How can a small helical protein grip a surface where exposed hydrophobic side chains lie among charges of both signs? It has to cover the greasy parts without stranding the polar ones. That is the problem this site on a Crp/Fnr family transcriptional regulator from Bacteroidota poses for a 63-residue minibinder.

Target sequence: MYPELLAHIKRYVTLTAAEEELLCGRMELKKFKKKAMILEPGYHCPGNYFVLKGLLRQYIVNKKLNEQIIQFALESWWIADQDSLLNKSPATTYIQTIEETEVLLLHERDRLELFKMIPALEGYFRIMMQKSFIAAQRRVGYIFNQNDEERYRFFTKLFPGFVQRVPQYMLASYLGFTPQFLSRLRGKKEID

Starting binder: RNRKEAILAALYTFLKGFLYLSREFGSFTSEEVDEFYKIFYKLLKKAGISDEEFEKFIKEYFN

Every structure here is computed, and the effect of each edit is inferred from a prediction, not measured.

The binder's first helix lies along the target helix bearing F133, V140 and F144. Its second helix also meets that stretch, while its tail reaches the target strand around I60. Each variant is compared with the parent sequence, the best design so far. Residues belong to the binder unless assigned to the target.

## Along two helices

What verdict would you give A6I, F14Y, Y20R and L43Y? Favourable: predicted binding goes up, and this becomes the parent sequence.

In the first helix, I6 rests on target S173 and G176, which alanine only grazed. Y14 keeps phenylalanine's contacts, while R20 trades packing on target L86 and M129 for a hydrogen bond to target Q82, despite the like charge of target R111 nearby. In the second helix, Y43 extends to target V140. Fuller packing may help, but no single edit can be credited.

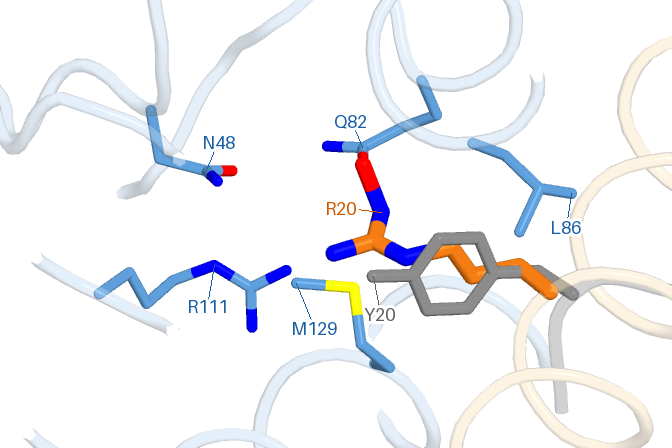
Y20R near target Q82, L86, R111 and M129, with the old side chain gray, the new one orange and target residues blue. Dashes in these pictures mark polar contacts in a single prediction; the text goes by what most predictions agree on, which may be fewer bonds.

## The middle of the first helix

How is binding affected by A10R, L11Y, G17E and F25S? Very negatively, in the prediction; the parent stays.

No reliable pose emerges, so only the old contacts offer clues. A10 lay against target R139, where another arginine could be crowded and repelled. L11 covered target V140, and G17 sat beside target F133, perhaps with little room for glutamate.

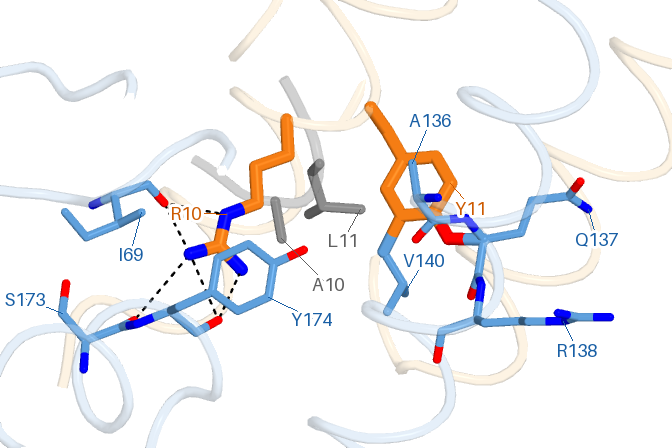
A10R and L11Y near target A136, Q137, R138 and V140.

## Positions 3 and 43

Would R3M with Y43L be a step backward? No, a predicted step forward, and both edits are carried on.

R3 hydrogen-bonded to the backbone of target I143 and G176, but sat near positive target R151. Neutral M3 simply packs on target G176, so relief of repulsion may outweigh the lost bonds. The restored L43 gives up target V140 and keeps target F144.

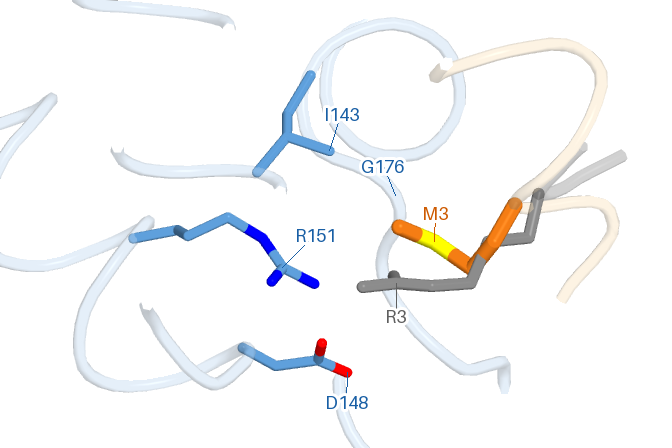
R3M beside target I143, D148, R151 and G176.

## The loop and the helices

In which direction do I7V, E24H, F25L and L43F push binding? Sharply downward, by the prediction, so the parent stands.

H24 exchanges a salt bridge with target R111 for contact with target M129. Its loop neighbour L25 holds only target R126, where phenylalanine also covered target E122, F125 and M129. V7 and F43 still meet target F144, but R20 loses its hydrogen bond to target Q82. The cost may be spread over several sites.

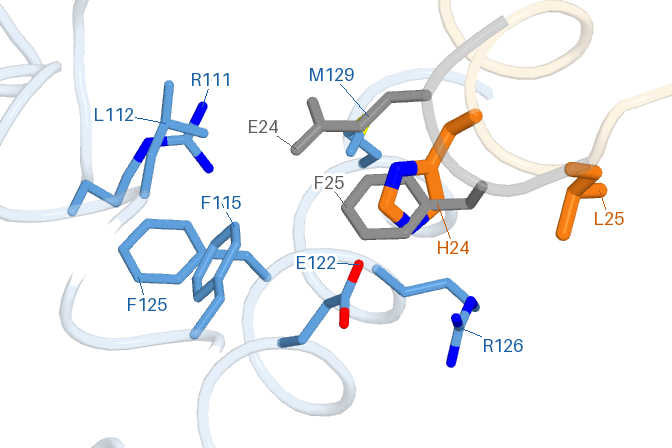
F25L and E24H near target R111, F125, R126 and M129.

## Positions 2, 5, 23 and 36

Is a variant with N2Y, E5H, R23Y and F36V likely to gain or lose affinity? It is predicted to lose heavily and is set aside.

Its placement is uncertain. In the parent, E5 hydrogen-bonds to target N62, R23 leans on target L86, and F36 covers target F133 from the second helix. Valine may be too short for that last job.

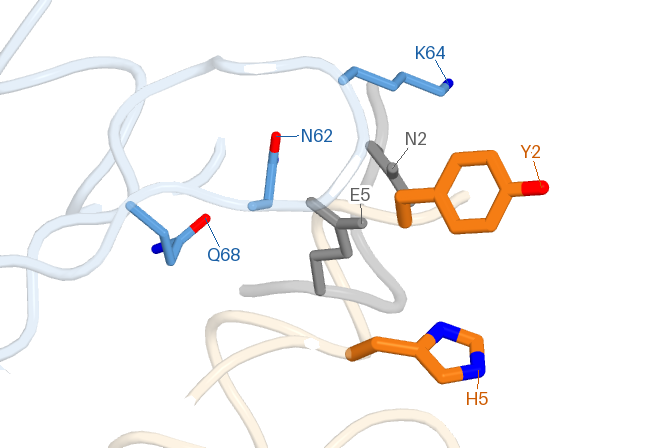
E5H and N2Y, overlaid on the parent's pose, near target N62, K64 and Q68.

## The tail and the first helix

Are E5D, R23K, Y61V and F62L a gain, a loss or a wash? A predicted loss, leaving the parent in place.

D5 and K23 keep their partners, target N62 and L86. At the tail, V61 retains only target I60, dropping target V61, N62 and K63. L62 merely brushes target T92, whereas phenylalanine lay on target I60, I70 and T93. Thinner coverage of these strands is a plausible cause.

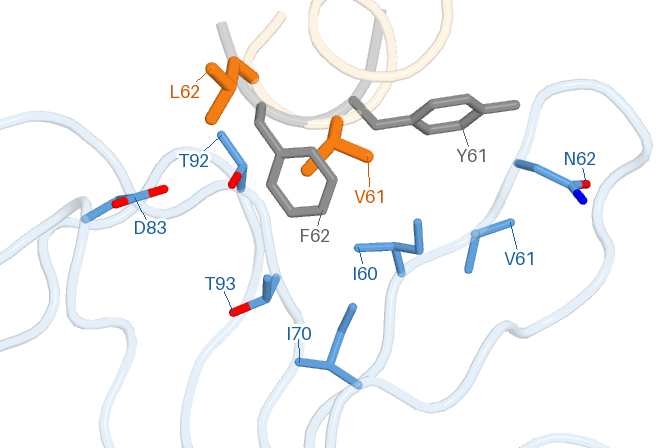
Y61V and F62L near target I60, V61, N62, I70 and T93.

## Exchanging aromatic rings

How would you judge T13W, F28M, F36M and F62L? Very unfavourably: predicted binding falls steeply, and none is kept.

The variant has no dependable pose. It removes rings that met target F133 (F36, and marginally F28) and target I60 and I70 (F62). Tryptophan may also overfill position 13, near target I70 and A136.

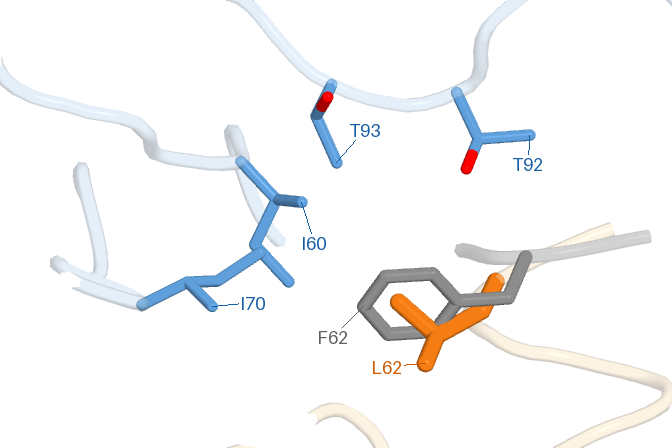
F62L beside target I60, I70, T92 and T93.

## Charged and polar positions

What do K16L, R23N, E24D and N63K do to binding? They are predicted to weaken it greatly, so the parent remains.

No trustworthy complex forms. Leucine cannot reproduce K16's salt bridge with target D83, and the shorter N23 and D24 might fall short of target L86 and R111.

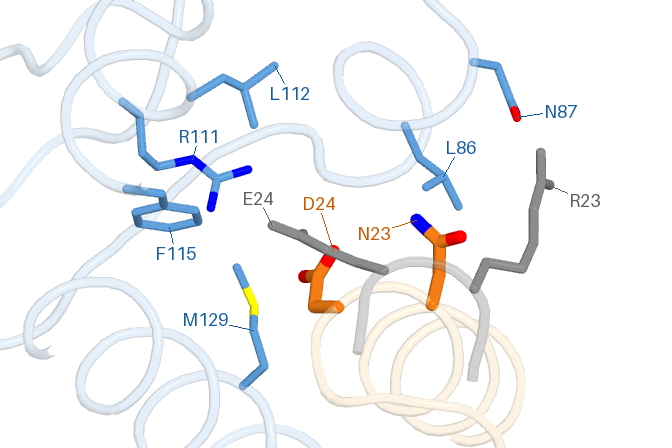
E24D and R23N, overlaid on the parent's pose, near target L86, N87 and R111.

## Both ends of the first helix

Would R1I, I6Y, L21Y and F25E set the binder back? Yes, predicted binding worsens severely, and the parent is retained.

The model cannot place this binder with confidence. I6 sat close to target S173 and G176, and L21 nestled against target M129, Q130 and F133; tyrosine may be too bulky for either. R1's contact with target T178 and F25's broad patch are also at stake.

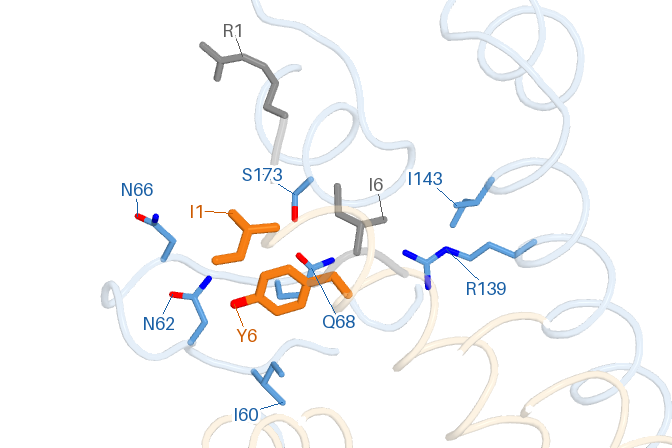
I6Y and R1I, overlaid on the parent's pose, near target Q68, R139, I143 and S173.

## Positions 9, 25 and 61

Which way do A9V, F25E and Y61N move binding? Upward, the prediction says, making this the new parent sequence.

V9 adds target I70 to alanine's contact with target Q68. E25 has no steady partner and N61 keeps only target I60, so neither aromatic ring is indispensable. Meanwhile E24 pairs with target R126, E5 hydrogen-bonds to target Q68, and L11 reaches target F144. These gains may outweigh the lost packing.

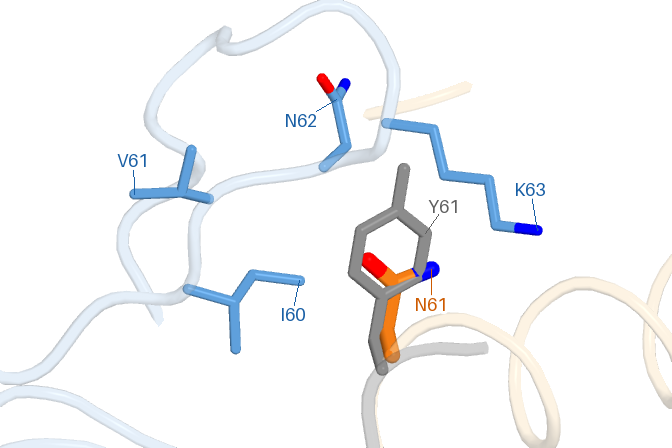
Y61N beside target I60, V61, N62 and K63.

## Where helix meets loop

Should R23K with E24L gain or lose affinity? Likely neither; predicted affinity holds, and the parent is unchanged.

K23 loosens arginine's contact with target L86. L24 replaces the salt bridge to target R126 with packing on that residue and target M129, apparently an even trade.

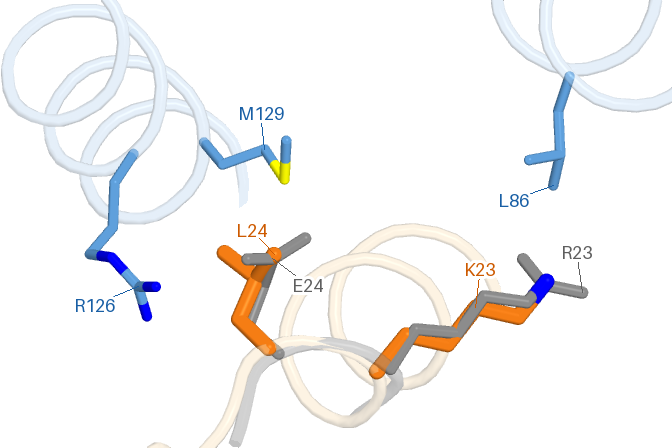
E24L and R23K near target L86, R126 and M129.

## Further along the loop

Do R23K, E24L and T29S make a gain, a loss or a wash? A predicted wash, so the parent stays.

K23 and L24 behave as before. Neither threonine nor serine at position 29 steadily touches the target, which fits the lack of any added effect.

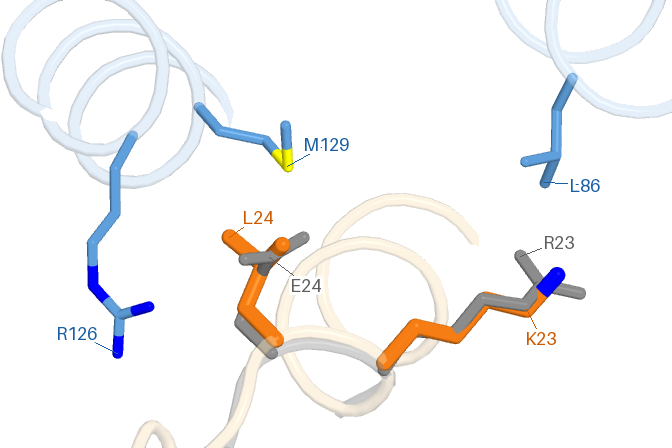
E24L and R23K beside target L86, R126 and M129.

## Positions 5, 9 and 20

What is your verdict on E5M, V9W and R20Q? Strongly unfavourable for predicted binding; the edits are dropped.

No convincing pose results. Methionine cannot replace E5's hydrogen bonds to target N62 and Q68, and tryptophan may overcrowd valine's place against target Q68 and I70. Glutamine also shortens position 20, which lay on target Q82 and M129.

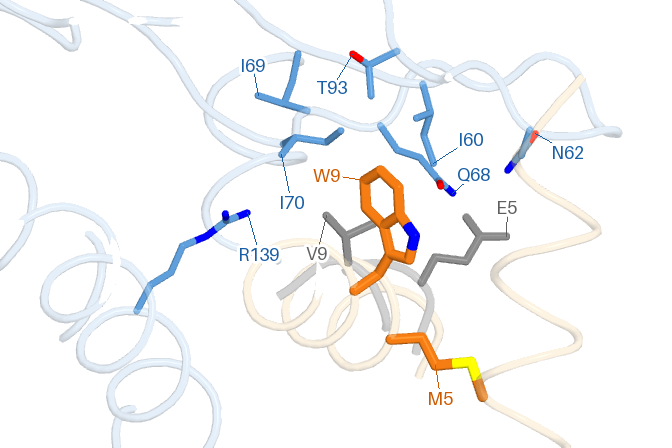
V9W and E5M near target N62, Q68 and I70.

## Positions 1, 6 and 20

How does binding respond to R1M, I6A and R20Y? Very poorly, as modelled, and the parent holds.

The pose is unreliable, although A6 and Y20 both belonged to the starting design. In the parent, R1 forms a salt bridge with target D148 and a hydrogen bond to the backbone of target G176. Methionine's side chain offers neither, and alanine likely gives up I6's packing on target S173 and G176.

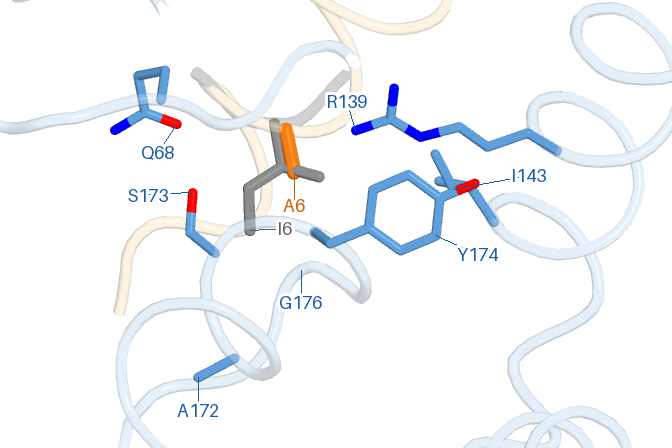
I6A near target I143, S173, Y174 and G176.

## Both ends of the chain

Are R1M, L43V, E60L and N61Y a step backward? Yes, a large predicted one, so none is adopted.

Again the binder has no secure placement. Besides removing R1's charge, the edits shorten L43 against target F144 and eliminate the acid that paired position 60 with target K63. Y61 appeared in earlier parents, making it a weaker suspect.

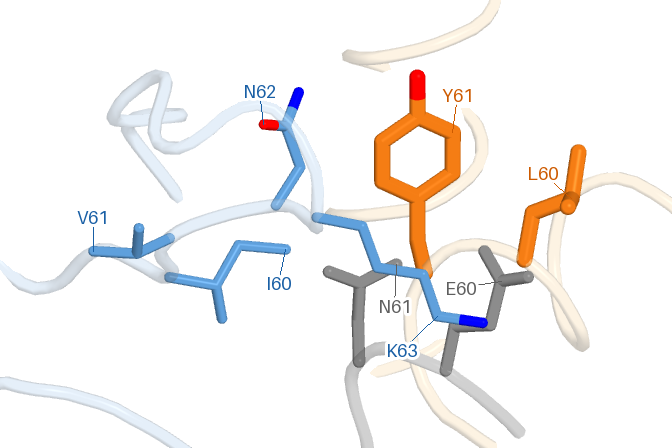
N61Y and E60L beside target I60, V61, N62 and K63.

## A pair of arginines

Where do R1T and R20H take binding? Far downward in the prediction; the parent is kept.

H20 preserves packing on target Q82 and M129 and adds target L86, whereas T1 loses all of R1's steady contacts. That points toward position 1, though the two edits are not tested separately.

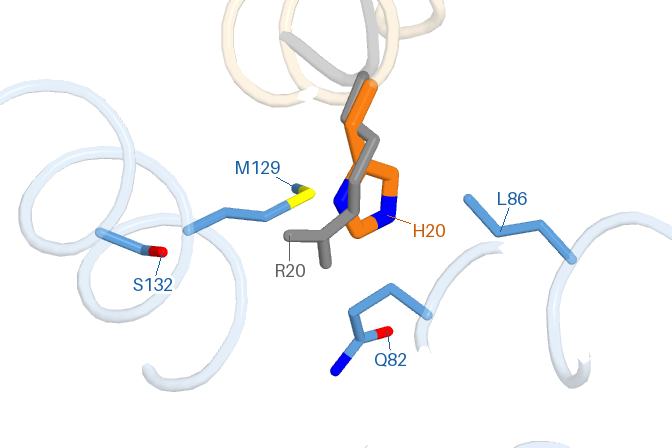
R20H near target Q82, L86, M129 and S132.

## What this target wants

The best design is the parent sequence established by A9V, F25E and Y61N. It also carries R3M, A6I, F14Y and Y20R, and is predicted to bind far better than the start, with a confidently modelled interface.

Final binder: RNMKEIILVALYTYLKGFLRLSREEGSFTSEEVDEFYKIFYKLLKKAGISDEEFEKFIKENFN

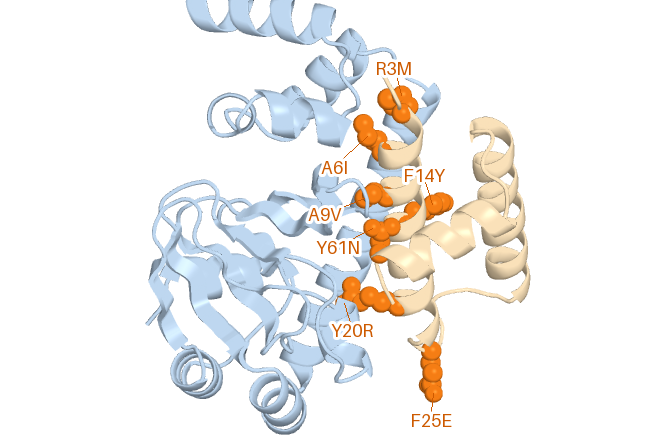
The final complex, with the target pale blue, the binder pale orange and side chains that differ from the start as orange spheres.

The predictions favour a hydrophobic centre: Y14, F18, L21 and F36 around target F133, and I7, L11 and L43 around target F144. Medium branched side chains suit positions 6 and 9, and a phenylalanine at 62 covers target I60 and I70.

At the rim, they favour matched polar partners: R1 with target D148, E5 with target N62 and Q68, K16 with target D83, and E60 with target K63. Position 3 seems better neutral, while 20 does well with arginine beside target Q82. Position 24 accepts either an acid or a leucine, and 25 and 61 need not be aromatic.

The predictions discourage replacing R1, trimming F36 or F62, and putting bulky residues at 6, 9, 10 or 13. Because these edits always come in groups, each warning remains an inference.